The target was a response regulator receiver protein from Pseudomonas.

Target sequence: MPIISVSSTEEPVSGSVVIVEDDPLMHRLIVEIFTDLGADSIGFFSADEALMHLLQSKIPCALLITDSTLPGQLYGKELAMMVHQRWPSTPIIVTTGYGTEVSRDLPAGVAFLQKPWSLDQLVQTARHMLKNGH

Starting sequence of the minibinder: SEEEEEYEEIAEELADLFSFALRLRFANGEGDDESLENLFDFFLKLLEQLGDIFNPEFRDEFREEFGEIIKELRQ

Predicted starting complex, target first:
């Protein structure tokens, strides 16, 4: 893959983007990228903290990005499915680990990115989901 | 009162999410007692924090709903 990304999508990402990632480097990179794209990005290190924030929020988030494996009581996939149940129009990206195929029974508006994935793939997936009104 | 109506809305929302989360754990083979009790304790903590009011009647309702869902799922 070339290091230089193709600059073919110019639309800002507006609205609240909730990012749940427990790796500190990846957490910072994802938050910074979506902030640079125009989003009100907010990061959490656990699904537990993210769910508390989402429930306190008066406005549903525009996009949820969560790792599938996280510390705390909730799994990332549980967070994704609960958010989808409560806010069916919110697009959700679940990043998952190597080697395990994701279920083919995914609801509309939930996408899985299996490692190895790039930040460019994440951004392009997010733009696609936001453009199609999921 | 407005406070009671707001609390009831929060409790209803949390009860729906809790029921959904319990069913997800059973579907994924994670229906052991410790896992389910931990999930119950987590949602009860959410209710107490979001409601900003302790209400033992709703705690008892959560516990009873927990029991009925588990009974249904285990048959």
């Amino acid at each position: 893959m070339p290091i230089i990304s193709v600059s073919s999508t110019e639309e800002p990402v507006s609205g609240s983007v909730v990012i749940v990632e427990d790796d500190p480097l990846m957490h910072r990179l994802i938050v910074e990228i979506f902030t640079d794209l125009g989003a009100d990005s907010i990061g959490f290190f656990s699904a537990d903290e993210a769910l508390m924030h989402l429930l306190q929020s008066k406005i549903p988030c525009a996009l949820l990005i969560t790792d599938s494996t996280l510390p705390g009581q909730l799994y990332g996939k549980e967070l994704a499915m609960m958010v989808h149940q409560r806010w069916p129009s919110t697009p959700i990206i679940v990043t998952t680990g190597y080697g395990t195929e994701v279920s083919r029974d995914l609801p509309a508006g939930v996408a899985f990115l299996q490692k190895p994935w790039s930040l460019d793939q994440l951004v392009q997936t997010a733009r696609h989901m936001l453009k199609n009104g999921h | 009162s407005e406070e009671e109506e707001e609390y009831e809305e929060i409790a209803e929302e949390l009860a729906d999410l809790f029921s959904f989360a319990l069913r997800l754990r059973f579907a994924n083979g994670e229906g052991d007692d410790e896992s389910l009790e931990n999930l119950f304790d987590f949602f009860l903590k959410l209710l107490e924090q979001l409601g900003d009011i302790f209400n033992p009647e709703f705690r008892d309702e959560f516990r009873e709903e927990f029991g009925e869902i588990i009974k249904e799922l285990r048959q």

All structures and all changes in binding described here were computed, and none was checked by experiment.

The first mutant of the starting binder, which served as the initial template, was L17V+N28Y+E30F+N38R. L17, in helix 1, lay against target L55 and M82, and N28 grazed target K77. The loop residue E30 rested on target Y75, near the like charge of target E78, while N38 in helix 2 met target Q73. The modelled interface deteriorated severely. No reliable placement of the binder emerged, so there were no new contacts to inspect. Shortening L17 may have weakened a hydrophobic contact, but any of the substitutions could have contributed.

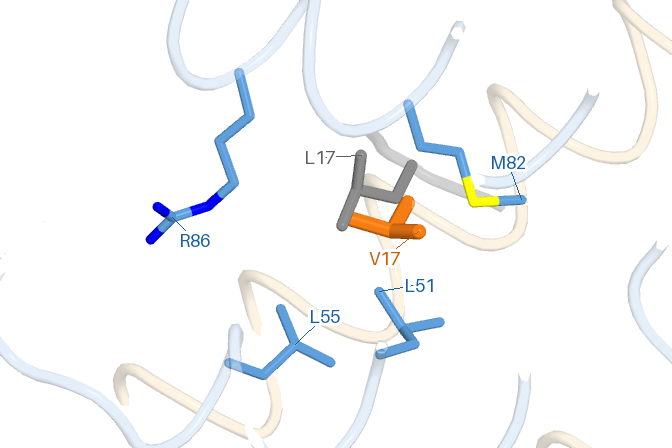
L17V beside target L51, L55, M82 and R86, with the old side chain in gray, the new one in orange and target residues in blue. Dashes in these pictures mark polar contacts in a single prediction; the text goes by what most predictions agree on, which may be fewer bonds.

In L24M+R25K+E30I+L46P, the outgoing L24 had touched target E78 and M81, and R25 had formed a salt bridge with target E78 and a hydrogen bond to the backbone of target Q73. E30 had rested on target Y75, and L46 on target M52. The mutant underperformed in silico. M24 and K25 preserved their predecessors' contacts, whereas I30 only brushed Y75. P46 still reached M52, but binder Q49 lost that methionine and binder L50 lost target L55 and Q56. Proline lacks the amide hydrogen that a helix needs, so it may have distorted helix 2.

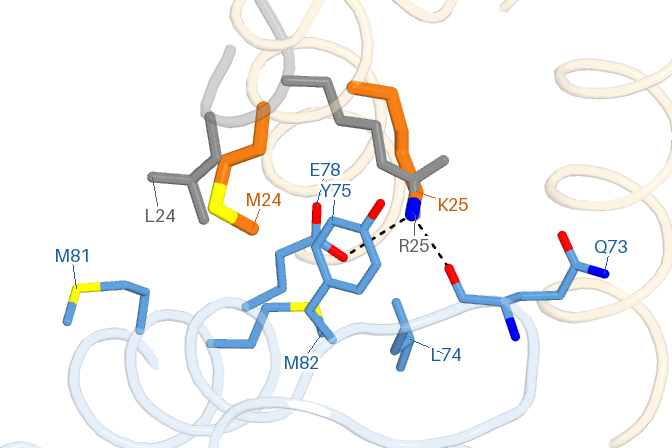
R25K and L24M beside target Q73, L74, Y75, E78, M81 and M82.

F20L replaced an aromatic ring in helix 1 that lay against target M81, M82 and Q85. The calculation favored this substitution, and the mutant became the template. Leucine kept the same partners, while the backbone of binder D16 gained a hydrogen bond to target Q85 and binder F43 reached target M82. The smaller, still hydrophobic side chain probably let the helix settle more comfortably over the methionines.

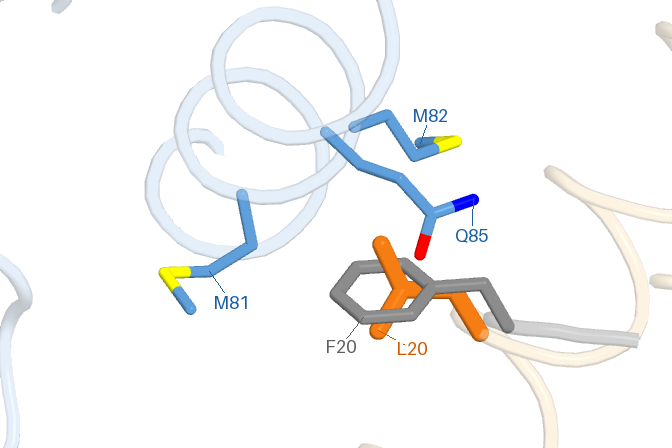
F20L beside target M81, M82 and Q85.

D16W altered the residue whose backbone had just acquired that hydrogen bond to target Q85. Predicted binding was weaker. The tryptophan leaned on target Q85 and R86, but the hydrogen bond was no longer seen. A bulky ring at this polar edge apparently did not repay the disturbance it caused.

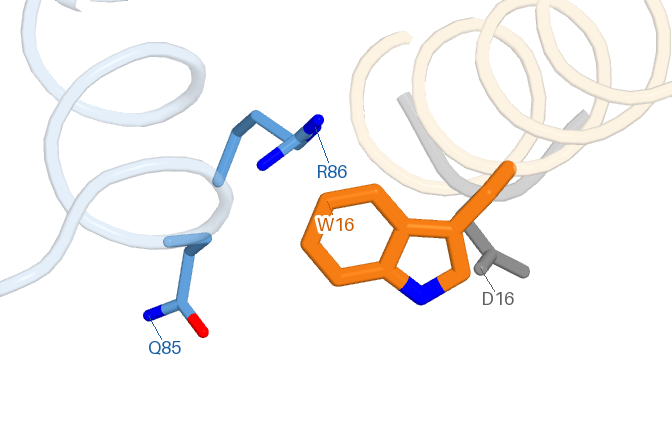
D16W beside target Q85 and R86.

E13T+A21L+L24M+L46F involved both contacting helices. E13 had formed a salt bridge with target R86, A21 had scarcely reached target E78, L24 had touched target E78 and M81, and L46 had touched target M52. The modelled interface improved, and all four substitutions entered the template. T13 hydrogen-bonded to R86 and touched target L55, L21 filled the space toward target L74 and E78, and M24 kept the old contacts. F46 spread across target D48, L51, M52 and L55. A few contacts elsewhere lapsed, including that of binder L17 with target L55. Fuller hydrophobic coverage was a plausible reason for the gain, though no single substitution could be credited.

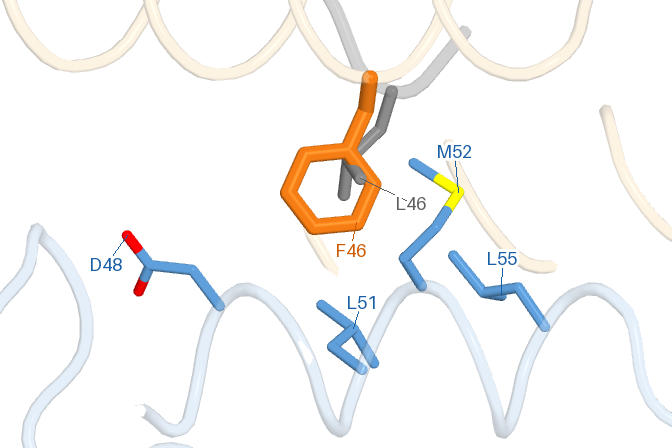
L46F beside target D48, L51, M52 and L55.

The next mutant was R25K+E30I+F42Y+L50M. R25 had engaged target E78 and the backbone of target Q73, and E30 had made a glancing contact with target Y75. In helix 2, F42 had lain against target D48, Q73 and L74, and L50 against target M52 and Q56. The result was a predicted loss. K25 retained the polar interactions and M50 added target L55, but I30 had no lasting partner and Y42 lost L74. The tyrosine hydroxyl may have been hard to accommodate near that leucine. R25K and E30I had also appeared together in an earlier disfavored mutant, however, and remained equally suspect.

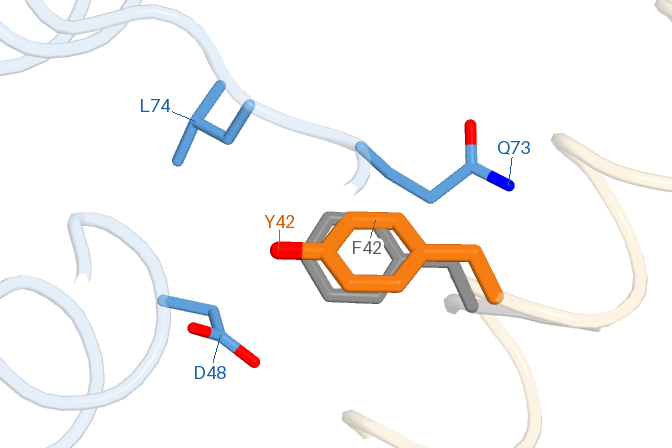
F42Y beside target D48, Q73 and L74.

F40I+F46L+Q49A+I69T changed two residues with no persistent target contact, F40 and I69, along with the broadly contacting F46 and with Q49, which touched target M52. Predicted binding was essentially unchanged, and the template was retained. L46 and A49 each touched only M52, while binder L17 and L50 took up contact with target L55. The wide reach of F46 thus seemed dispensable, perhaps because neighbors could cover part of the same surface.

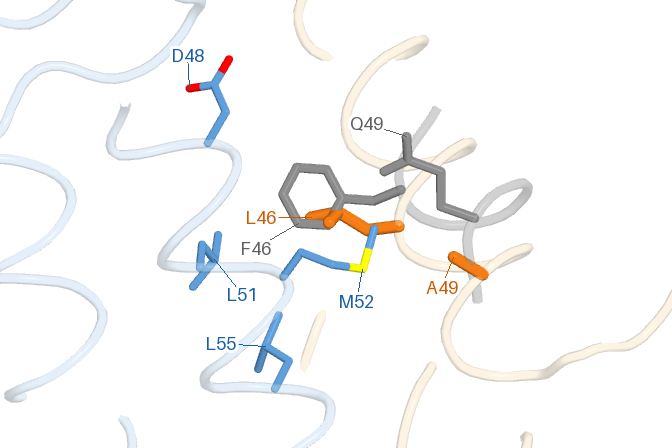
F46L and Q49A beside target D48, L51, M52 and L55.

L17Y+L20T+F42T+F46V replaced a set of hydrophobic interface residues. L17 had touched target M82, L20 target M81, M82 and Q85, F42 target D48, Q73 and L74, and F46 the target patch around L51 and M52. The calculation strongly disfavored the mutant, and it yielded no dependable bound arrangement. Threonine and valine are short, β-branched and relatively poor helix formers, so the combination probably both stripped away nonpolar surface and weakened the helices presenting it.

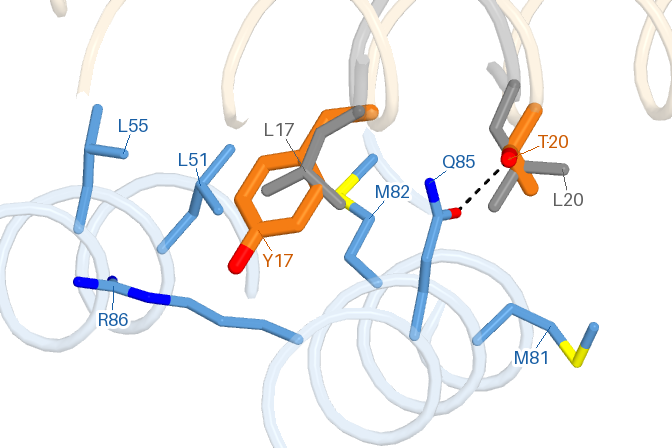
L17Y and L20T beside target L51, L55, M81, M82, Q85 and R86.

M24L restored the original leucine at a position facing target E78 and M81. The mutant performed on a par with the template in silico, and M24 was kept. Leucine made the same contacts, suggesting that either medium-sized nonpolar side chain served here and that L24M had contributed little to the earlier gain.

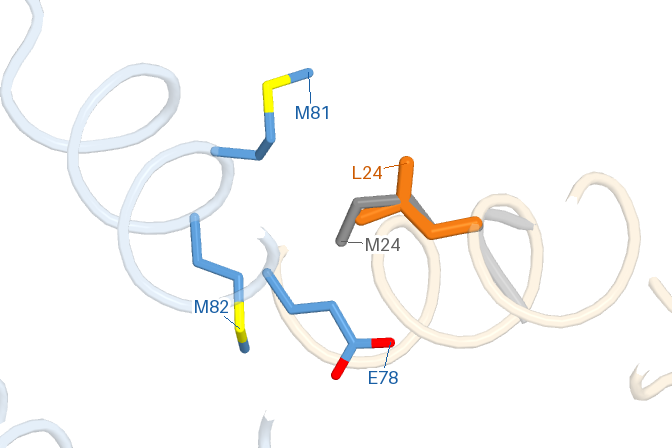
M24L beside target E78, M81 and M82.

In E6R+K45Q+D60R, only E6 had had a regular partner, forming a salt bridge with target K58. The calculation showed no real preference, and the template stood. R6 exchanged the salt bridge for a hydrogen bond to the backbone of target Q56, while Q45 and R60 stayed clear of the target. This peripheral ion pair appeared replaceable, as solvent-exposed pairs often are.

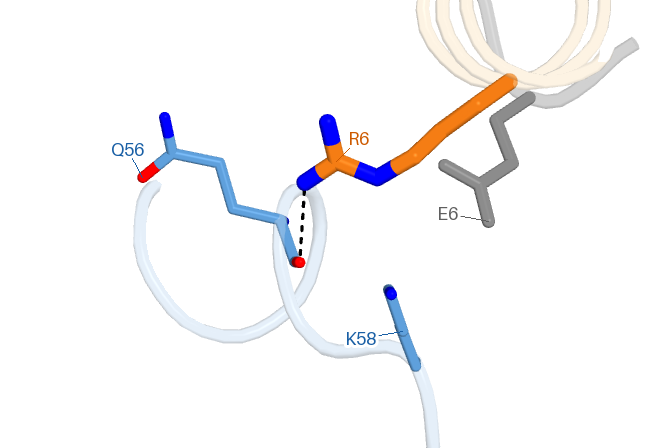
E6R beside target Q56 and K58.

E9D+M24W+E30D+L50I shortened two acidic residues and reshaped two nonpolar ones. E9 had formed a salt bridge with target R86, M24 had touched target E78 and M81, E30 had skimmed target Y75, and L50 had met target M52 and Q56. The modelled interface deteriorated. Neither aspartate held a contact, and I50 kept only M52. W24 touched target K77 and E78 instead of reaching M81, and binder L20 lost target M82. The indole may have been too large for its site, although the shorter reach of the other replacements could also have mattered.

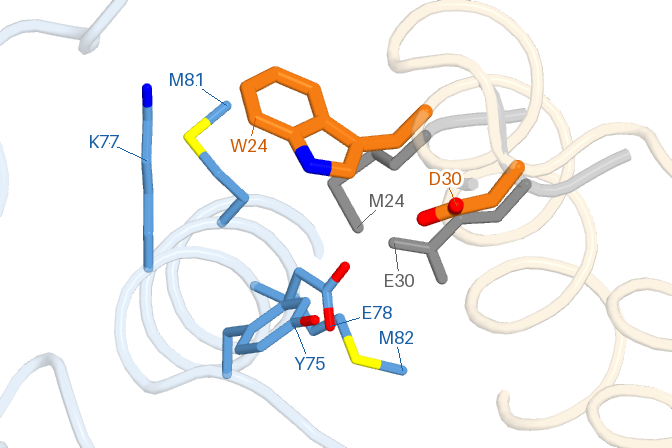
M24W and E30D beside target Y75, K77, E78, M81 and M82.

E6Q+L20H+F42V+L50R affected the salt bridge from E6 to target K58 and the hydrophobic contacts of L20 with target M81 and M82, F42 with target L74, and L50 with target M52. A large predicted loss followed. Q6 hydrogen-bonded to the backbone of target Q56, but H20 retained only target Q85, V42 only target Q73, and R50 no stable partner. Binder L21 also lost target L74. Polar or undersized replacements had abandoned much of the target's nonpolar surface, which was the likely cause.

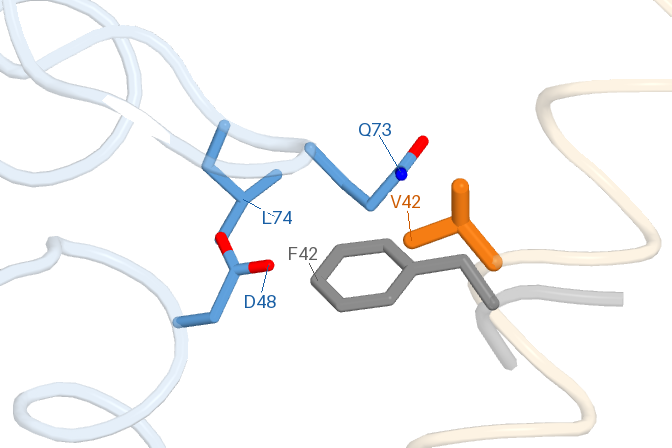
F42V beside target D48, Q73 and L74.

In L20P+F42L+F46M, the outgoing residues had covered target M81, M82 and Q85 (L20), target D48, Q73 and L74 (F42), and target D48, L51, M52 and L55 (F46). Predicted binding was much weaker. L42 kept the partners of the phenylalanine and M46 lost only L55, but P20 did no more than graze Q85. Further along helix 1, binder E6 and T13 lost their contacts too. Proline was the most likely culprit, since it left the methionines uncovered and could have bent the helix.

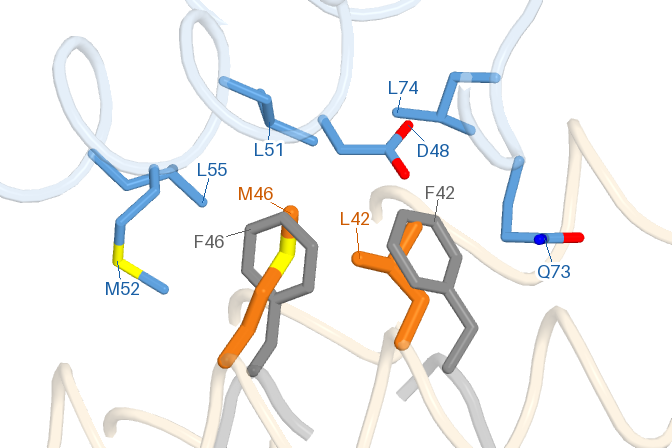
F46M and F42L beside target D48, L51, M52, L55, Q73 and L74.

F18L+F42L+I53T paired the replacement of F42, which lay against target D48, Q73 and L74, with changes at two residues that had no regular target contact. This mutant outperformed the template in silico and replaced it. L42 touched D48 and L74, binder N38 met Q73, and binder L50 reached target L55, while binder T13 lost its contacts and F46 lost L55. L18 and T53 remained off the interface. A better fit at position 42 was a possible explanation, as were indirect effects on the binder's fold.

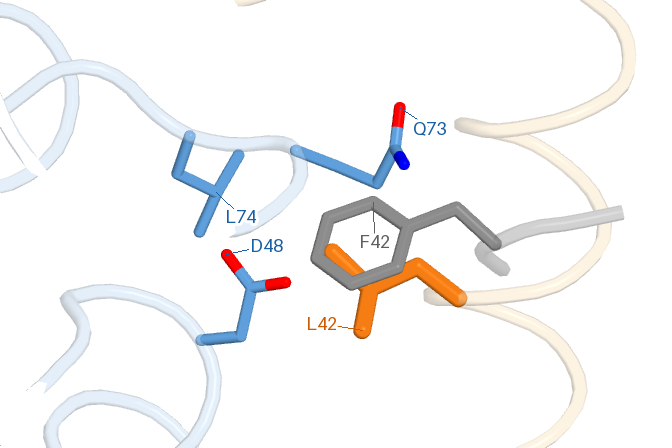
F42L beside target D48, Q73 and L74.

L42F returned the phenylalanine alone, in place of the leucine that touched target D48 and L74. The calculation disfavored the reversal, showing that leucine itself was preferred in this background. F42 regained target Q73 and binder F46 regained target L55, whereas binder N38 lost Q73. These exchanges did not by themselves explain the loss, but the branched aliphatic side chain may have matched the site better than a flat ring.

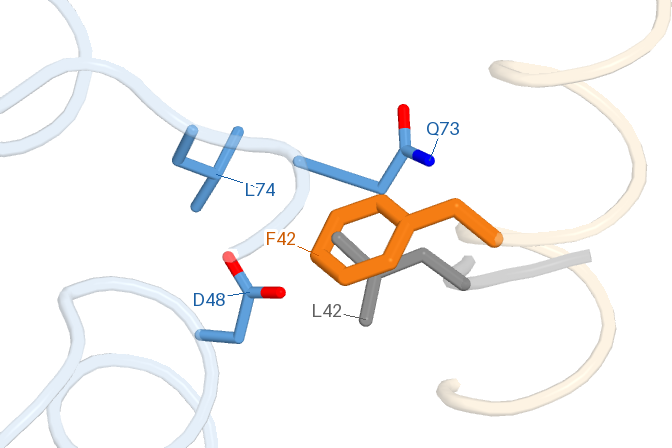
L42F beside target D48, Q73 and L74.

E48V changed a residue in helix 2 that had no sustained contact with the target. The modelled interface was about as good as before, and the substitution was not adopted. Valine likewise found no partner, consistent with a position outside the binding surface.

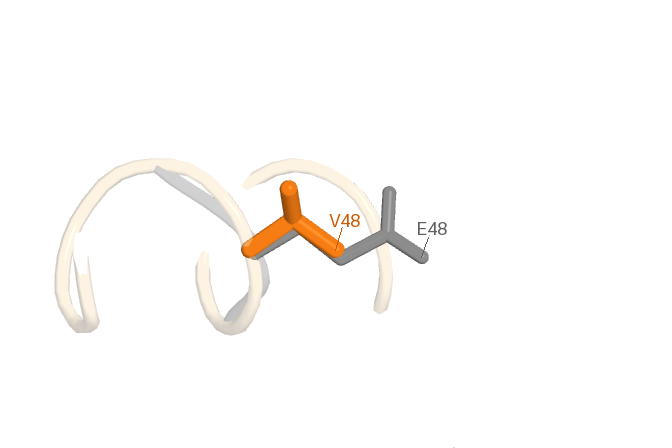
E48V, with no target residue close enough to be drawn.

The best design overall carried E13T+F18L+L20 in place of F20+A21L+L24M+F42L+L46F+I53T. Its predicted binding was far stronger than that of the starting binder, and its interface was modelled with confidence.

Final sequence: SEEEEEYEEIAETLADLLSLLLRMRFANGEGDDESLENLFDLFLKFLEQLGDTFNPEFRDEFREEFGEIIKELRQ

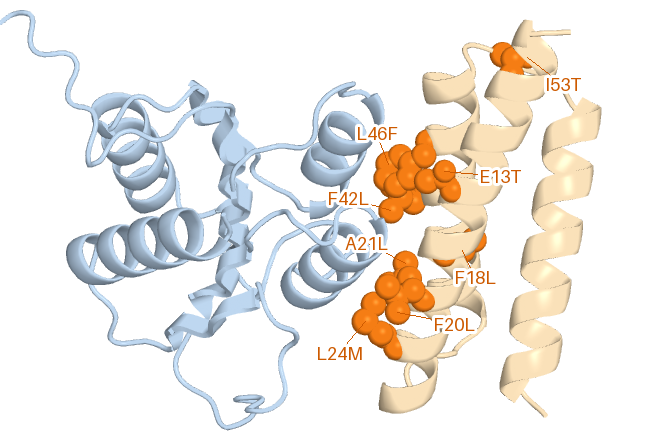
The whole final complex, with the target in pale blue, the binder in pale orange and the side chains that differ from the start as orange spheres.

The predictions favored a binder that covered this target's exposed methionines and leucines with medium-sized hydrophobic side chains on two intact helices. In helix 1, L17 and L20 covered target M82, with L20 also reaching target M81 and Q85. L21 extended toward target L74, and either methionine or leucine served at position 24. In helix 2, L42 lay against target D48 and L74, while F46 and L50 shared the patch formed by target L51, M52 and L55. The clearest preferences, each shown by a single substitution, were for leucine over phenylalanine at positions 20 and 42. Position 46 appeared to accept either.

Polar contacts bordered this core in the final model. Binder R25 paired with target E78 and the backbone of target Q73, binder E30 hydrogen-bonded to target Y75, and the backbone of binder D16 bonded to target Q85. The peripheral positions 6, 45, 48 and 60 tolerated the changes tried. The calculations argued against tryptophan at position 16 and, less directly because those substitutions came in groups, against proline in the contacting helices, a bulky ring at position 24, and short or polar side chains at positions 17, 20, 42 and 50.